Mutational analysis of a minibinder against a Bacillota methyltransferase

The target is methylated-DNA--[protein]-cysteine S-methyltransferase from Bacillota.

Target sequence: MATRHFTVVDTPVGPVRITWTPRGVCGLERLDGESPSICTRPGRRAPSSPGPDADGAEAPRRDDTRRAEFQALLDAWFAGADVEVPVDLEAAGLSPFARAVLDQVRRIPRGQVRTYAAIARALGRPGAARAVGNAVAANPVALLIPCHRVVRADGRLGQYSGGGPAIKERLLRLEGAWPPRPSPGAPGRDGAA

Starting binder: PEYTYDDEDKIYRKMLKKFKKKYPGYSEEDFDMELAYYAYQNPGFAEKVLSYGDDDDDYYFFQ

A model of the two together, with the target as the first chain:
């Protein structure tokens, strides 16, 4: 059983906790002053492990030896660079369908959005938008798996476990994806109208 | 009326059908971006789409 480590770095959308194993990043979540899952406030410490022989989902241990590396990685990501970092989704217990959904989400380019229904169709399961929404909500590695780029067909942003629709809109605006613009390749666009 | 993910598939299907009818040969990536743009410009369109049949009013979209 691999021990999980975490550190905290700063981003334009606030501090984030990054969790990793020897296989890669297995967690990335935005922190706020009301997050119950991390003890980074003054006078509090991250919980220690329960014991030396603990198995399974032990609490991650704070480990700042990679903080500068992850800070540089997220700085590059927010600047628009393609970031290649190993991601370890095995520890998250995702179903094969949820894994396939997140693989599709990883392919959404910066500056673009997809709908939940479009992802369902791409996986050969038209009509499964609700199942896609559930899988997206289970994304353990925000930003690097860019679930903020998945929106509703009715034009609403939808849920975002990383801080709600306001944070989702902010991320999309930073990426130039919001407000949406007409596709340059779309037929029948008449600028005189 | 509350919009659900089940309505999501229905809205997407109806709008995609209209897009393909009007603009055959264009990609689904073009459609996804156009739908986001249309929905942003037309709040409340989803309720109208859900209330109409597949062949009603479809040529008024994406104009």
């Amino acid at each position: 059983m691999a021990t999980r480590h975490f550190t905290v770095v700063d981003t334009p959308v606030g501090p984030v906790r990054i969790t990793w194993t020897p296989r890669g990043v297995c967690g990335l979540e935005r922190l706020d002053g009301e997050s119950p899952s991390i003890c980074t406030r003054p006078g509090r410490r991250a919980p220690s492990s329960p014991g030396p022989d603990a198995d399974g989902a032990e609490a991650p241990r704070r480990d700042d030896t990679r903080r500068a590396e992850f800070q540089a990685l997220l700085d590059a990501w927010f600047a628009g660079a393609d970031v290649e970092v190993p991601v370890d989704l095995e520890a998250a217990g995702l179903s094969p369908f949820a894994r396939a959904v997140l693989d599709q989400v990883r392919r959404i380019p910066r500056g673009q959005v997809r709908t939940y229904a479009a992802i369902a169709r791409a996986l050969g399961r038209p009509g499964a938008a609700r199942a896609v929404g559930n899988a997206v909500a289970a994304n353990p590695v925000a930003l690097l798996i860019p679930c903020h780029r998945v929106v509703r067909a009715d034009g609403r942003l939808g849920q975002y476990s990383g801080g709600g629709p306001a944070i989702k809109e902010r991320l999309l605006r930073l990426e130039g994806a919001w407000p949406p613009r007409p596709s340059p390749g779309a037929p029948g666009r008449d600028g005189a109208a | 009326p509350e919009y659900t993910y089940d309505d999501e598939d229905k809205i997407y299907r109806k709008m995609l059908k209209k897009f393909k009818k009007k603009y055959p040969g264009y990609s689904e990536e073009d459609f996804d971006m156009e739908l986001a743009y249309y929905a942003y410009q037309n709040p409340g369109f989803a309720e109208k789409v859900l209330s109409y049949g597949d062949d009603d009013d479809d040529y008024y979209f994406f104009q």

All structures and binding outcomes described here are computed predictions, and none has been measured.

1. The first design is D6E+E8D+M33R. In the starting binder's first helix, Asp6 forms a salt bridge with target Arg130, and Glu8 hydrogen-bonds to the backbone of target Tyr116 and Ala153. Met33, in the second helix, rests against target Gln112 and Ser183. Predicted binding is stronger, and this design becomes the current lead. Glu6 keeps the salt bridge, Asp8 adds a backbone hydrogen bond to target Ala117, and Arg33 only grazes the surface. The extra bond may help, but the mutations' contributions cannot be separated here.

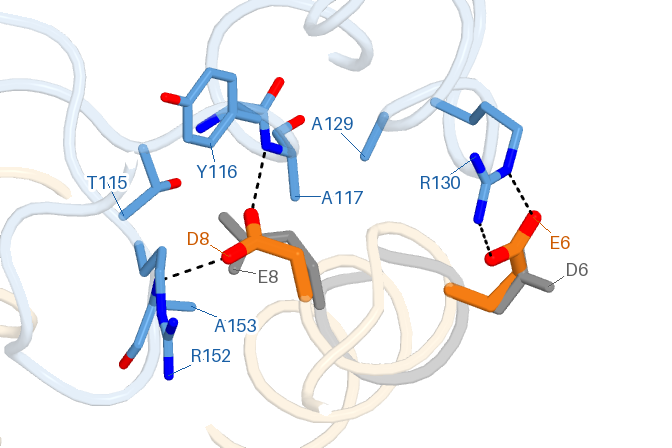
E8D and D6E near target Tyr116, Ala117, Arg130 and Ala153, with old side chains gray, new ones orange and target residues blue. These views use one predicted model apiece and draw its polar contacts as dashes; the text counts only contacts that most of the models share.

2. R33Q replaces the binder arginine that brushes target Gln112, Arg181, Ser183 and Pro184. The design scores below the current lead. Gln33 hydrogen-bonds to the backbone of target Arg181 and lies against Ser183, but binder Asp8 loses its hold on target Tyr116. That distant loss may outweigh the local gain.

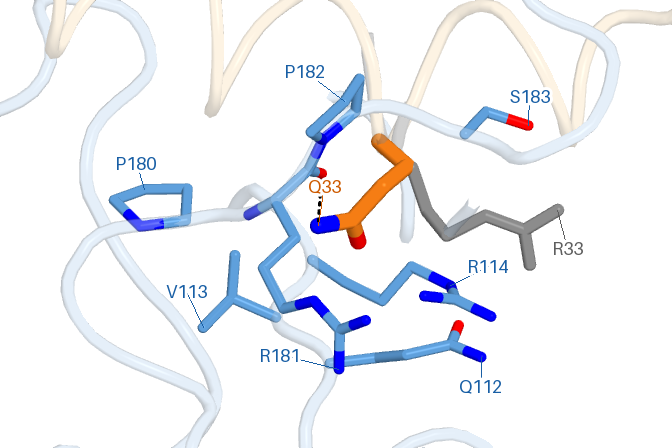
R33Q beside target Gln112, Arg181 and Ser183.

3. I11E changes a first-helix residue that sits against target Ala153 and Asp154. By the model, this design is far less likely to bind, and it cannot be placed reliably on the target. A carboxylate probably both spoils the nonpolar contact and repels Asp154.

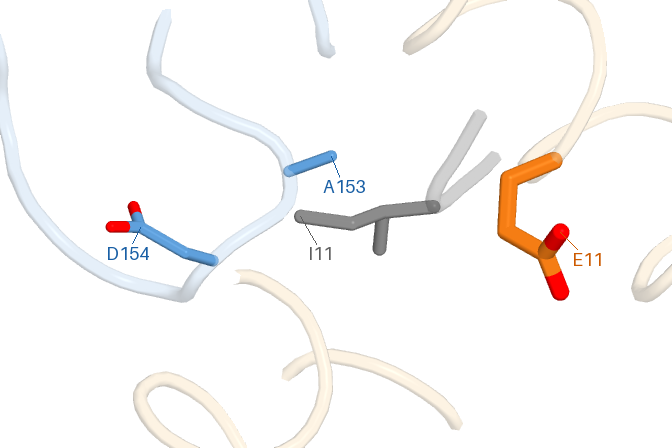
I11E, overlaid on the earlier design's pose, near target Ala153 and Asp154.

4. E47D shortens a third-helix side chain that has no lasting contact with the target. The mutation is predicted to weaken binding. Asp47 makes no consistent contact either, while the salt bridge from binder Glu28 to target Arg121 disappears. Local contacts do not explain the result, although aspartate's lower helix propensity may contribute.

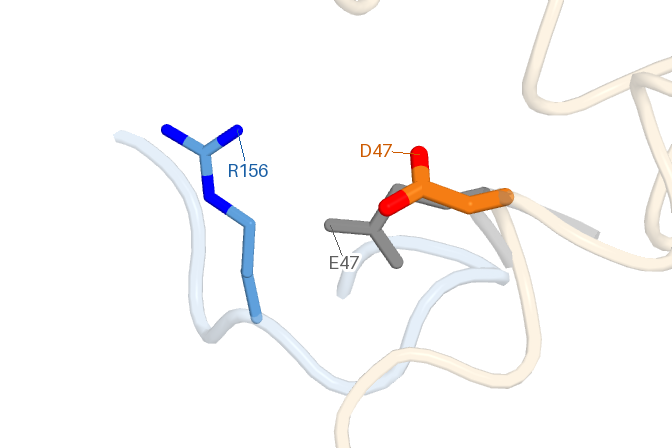
E47D with target Arg156.

5. L35E alters a second-helix leucine in light contact with target Thr115 and Ala153. Predicted binding is much weaker, and the model finds no dependable arrangement for the pair. The leucine may support the binder's own fold, or occupy a space too sheltered for a charge.

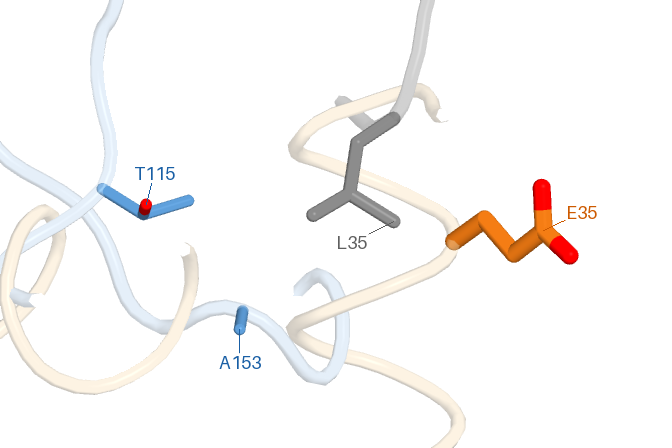
L35E, superimposed on the earlier design's pose, near target Thr115 and Ala153.

6. Y3K+E28Q+R33T changes three binder residues. Tyr3, in the opening loop, lies against target Arg152 and Asp154 and hydrogen-bonds to the Ala153 backbone. Glu28, in the second helix, pairs with target Arg121, and Arg33 skims the surface around target Ser183. The combination is predicted to destabilize the complex. Lys3 has no steady partner, Gln28 retains only a glancing contact with Arg121, and Thr33 rests on Ser183. Losing the aromatic contact or the salt bridge could each contribute.

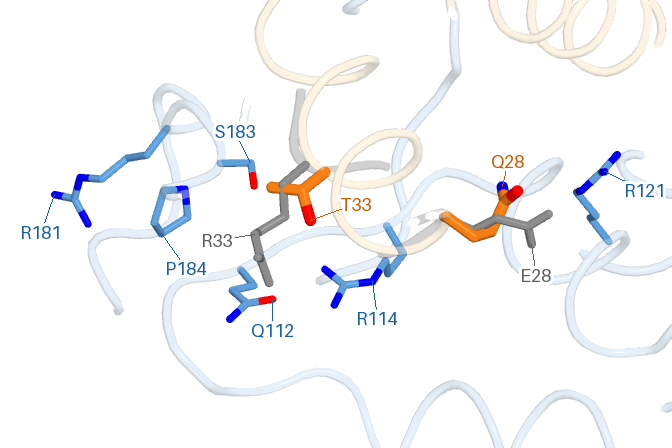
R33T and E28Q near target Gln112, Arg121 and Ser183.

7. Y23F removes the hydroxyl from a binder loop residue that just reaches target Pro187, Gly188 and Arg189. The design scores above the current lead and replaces it. Phe23 settles against Pro187 and Gly188, binder Phe19 joins it on the proline, and binder Glu34 gains a hydrogen bond to target Ser183. The less polar ring probably fits better against proline's hydrocarbon face.

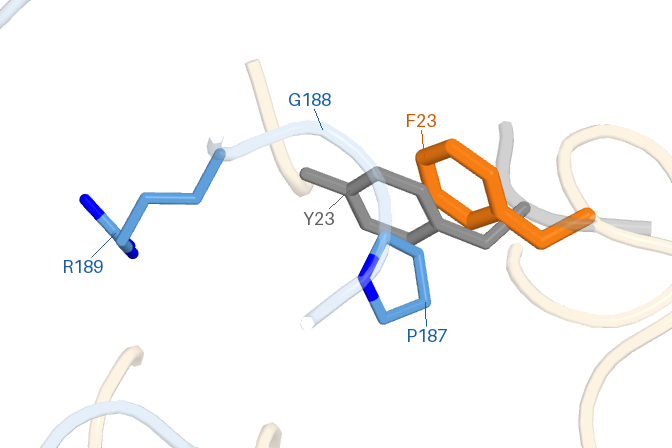
Y23F beside target Pro187, Gly188 and Arg189.

8. R33D reverses the charge of a binder residue that now rests on target Gln112. The mutation is predicted to weaken binding severely, leaving no trustworthy placement. Aspartate is short, favors helices poorly and adds charge to an already acidic binder, but the contacts do not show which of these matters.

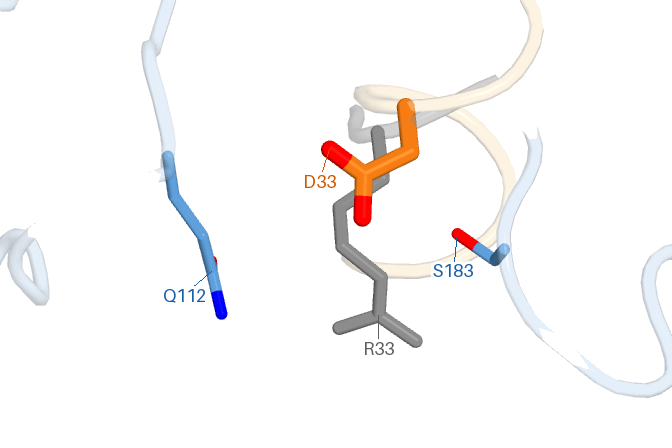
R33D, laid over the earlier design's pose, near target Gln112 and Ser183.

9. F23M replaces the binder ring lying on target Pro187 and Gly188. This design is less likely to bind, by the model. Met23 touches only Pro187, and binder Phe19 leaves the proline, although binder Tyr26 gains backbone hydrogen bonds nearby. A flat ring seems to organize this patch better than a flexible chain does.

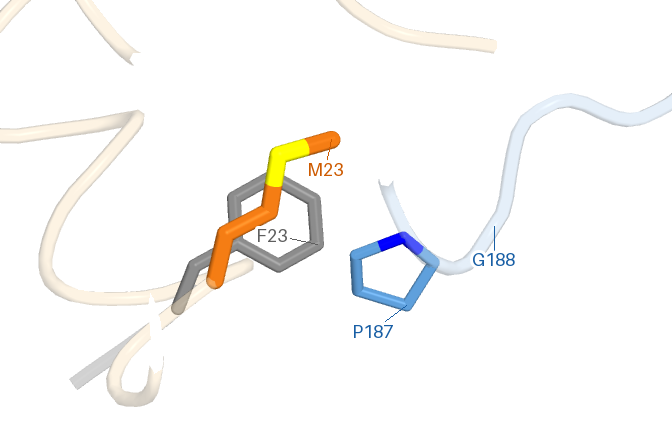
F23M beside target Pro187 and Gly188.

10. A36P changes a second-helix alanine that touches target Pro180. The mutation is predicted to stabilize the complex, and the design becomes the current lead. Pro36 contacts target Val113 and Val151 as well as Pro180, while binder Tyr12 gains a hydrogen bond and binder Asp32 a salt bridge, both to target Arg121. Proline usually disrupts helices, but here filling a nonpolar hollow apparently outweighs that cost.

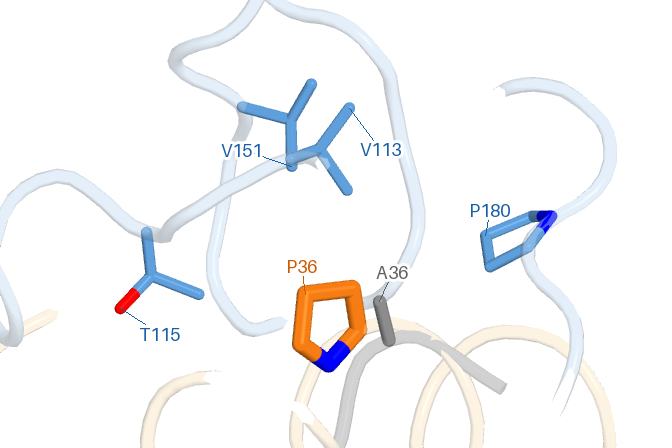
A36P among target Val113, Thr115, Val151 and Pro180.

11. E6D restores the binder's original aspartate at the salt bridge with target Arg130. Predicted binding is essentially unchanged, and the current lead keeps Glu6. Asp6 hardly reaches Arg130, so the bridge appears to add little. This suggests that the first design's gain came mainly from its other mutations.

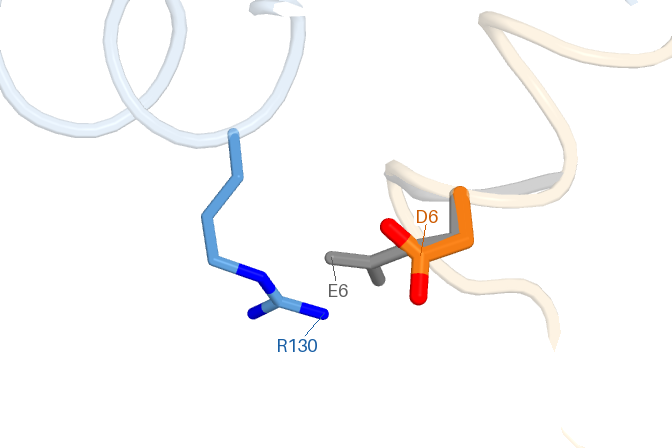
E6D with target Arg130.

12. F19Y adds a hydroxyl to the first-helix ring resting on target Pro187. The design scores about level with the current lead and is not adopted. Tyr19 keeps the same contact, so the hydroxyl appears to be tolerated here without finding a partner.

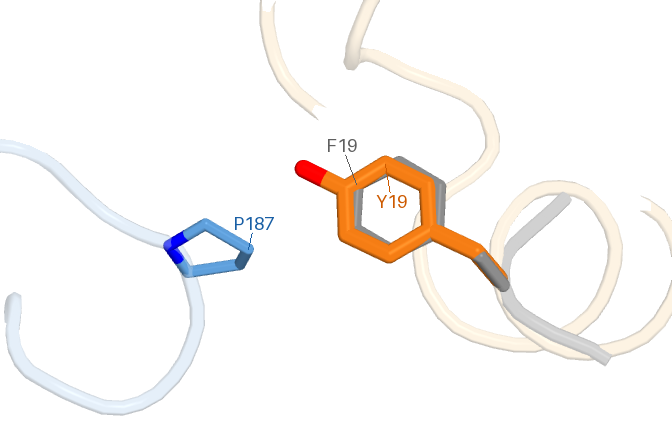
F19Y with target Pro187.

13. I11A+E34H+A46F alters all three binder helices. Ile11 contacts target Ala153 and Asp154, Glu34 hydrogen-bonds to the side chain and backbone of target Ser183, and Ala46 touches Asp154. The design scores far below the current lead. Ala11 falls away from the target, His34 stays against Ser183 without the hydrogen bonds, and Phe46 contacts Ala153 and Asp154. Either loss, or crowding by the new ring, could be responsible.

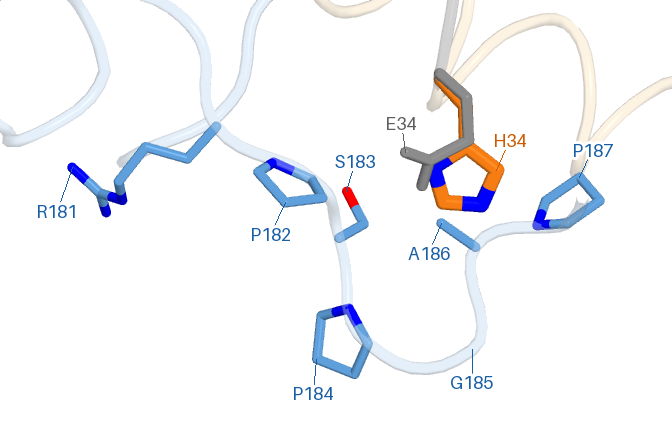
E34H along the target loop from Arg181 to Pro187.

14. In F19A+Y26Q+D32R, binder Phe19 and loop residue Tyr26 start out against target Pro187, while second-helix Asp32 touches target Ala118 and pairs with Arg121. Predicted binding is weaker. Ala19 loses contact, Gln26 stays on the proline, and Arg32 lies against target Ala118 and Ala122 with no salt bridge. Binder Tyr12 also loses its hydrogen bond to Arg121. Reduced aromatic cover and a positive charge near Arg121 are both plausible causes.

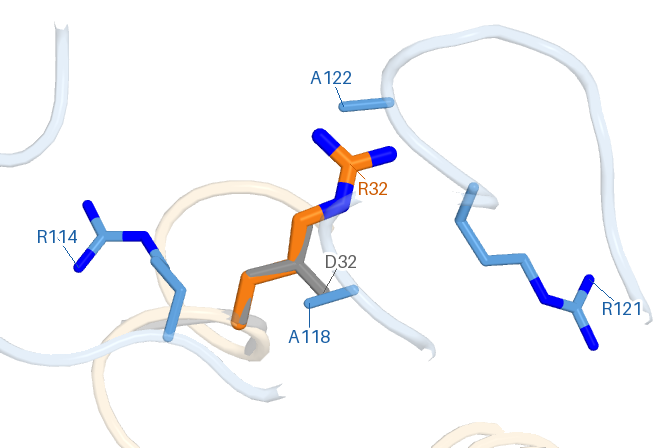
D32R near target Arg114, Ala118, Arg121 and Ala122.

15. Y12F removes the hydroxyl from a first-helix tyrosine that lies across target Ala117, Ala118 and Arg121 and hydrogen-bonds to the arginine. The mutation is predicted to destabilize the complex greatly. Phe12 touches only Arg121, and binder Asp8 and Arg33 also lose contacts. The hydroxyl probably anchors the ring against this target helix.

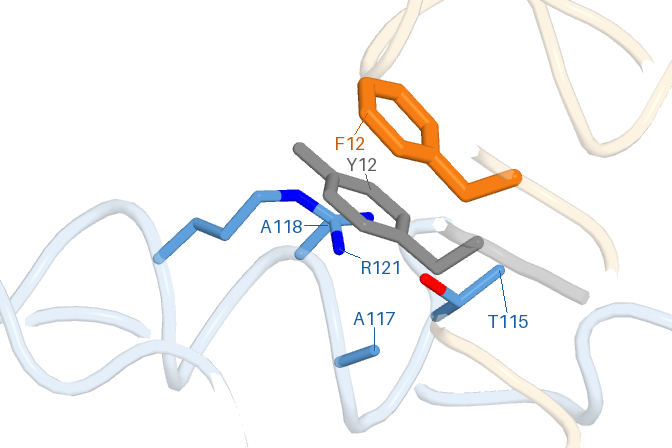
Y12F near target Ala117, Ala118 and Arg121.

16. In Y3N+F23L+A39V, binder Tyr3 starts against target Arg152 to Asp154, Phe23 against target Pro187, and second-helix Ala39 against Asp154. The model rates this design less likely to bind than the current lead. Position 3 now hydrogen-bonds to Arg152 and Asp154, and Leu23 and Val39 keep their partners, but binder Asp8 loses its contacts with target Tyr116 and Ala117. The new bonds may not compensate for those contacts and the two missing rings, though no single mutation can be blamed.

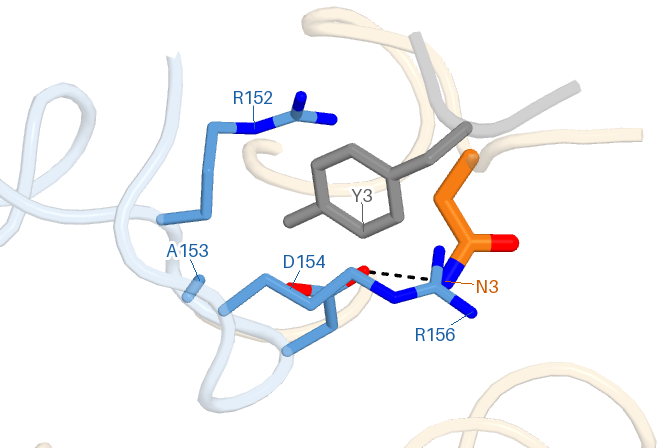
Y3N near target Arg152, Ala153, Asp154 and Arg156.

The best design overall is the tenth, which carries D6E+E8D+Y23F+M33R+A36P. Its predicted binding is much stronger than that of the starting binder, and its interface is modelled with confidence.

Final binder: PEYTYEDDDKIYRKMLKKFKKKFPGYSEEDFDRELPYYAYQNPGFAEKVLSYGDDDDDYYFFQ

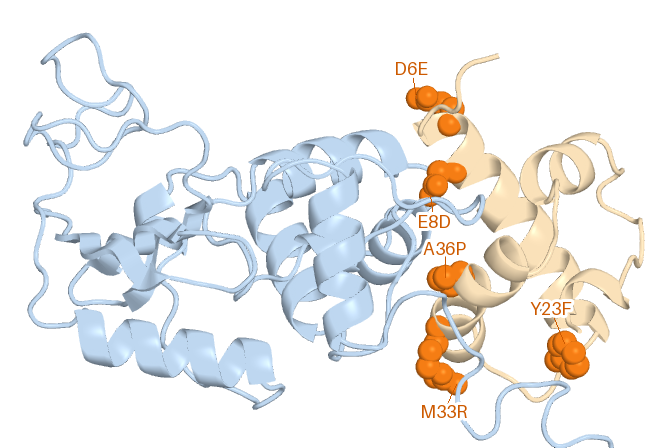
The final complex, with the target pale blue, the binder pale orange and side chains that differ from the start as orange spheres.

The predictions favor a binder that combines nonpolar packing with well-placed hydrogen bonds. At the target helix bearing Arg121, they favor tyrosine at binder position 12, with its hydroxyl intact. Acids at positions 28 and 32 also engage this arginine, and Asp8 bonds to the target backbone at Ala117 and Ala153, although these were changed only in combinations. Near target Ala153, binder positions 11 and 35 suit nonpolar side chains, and proline at 36 fits against target Val113, Val151 and Pro180.

Along the target's C-terminal loop, Pro187 is best served by phenylalanine at binder position 23, with either phenylalanine or tyrosine at 19. Binder Glu34 and Arg33 hydrogen-bond to target Ser183, and arginine outperforms glutamine and aspartate at 33. Binder Tyr3, Tyr5, Tyr37 and Tyr40 supply further aromatic contacts, none tested alone, while position 6 accepts either acid.

The predictions most strongly disfavor glutamate at binder position 11 or 35, aspartate at 33 and phenylalanine at 12. They also argue against methionine at 23 and against shortening Glu47, even though that residue makes no steady contact with the target.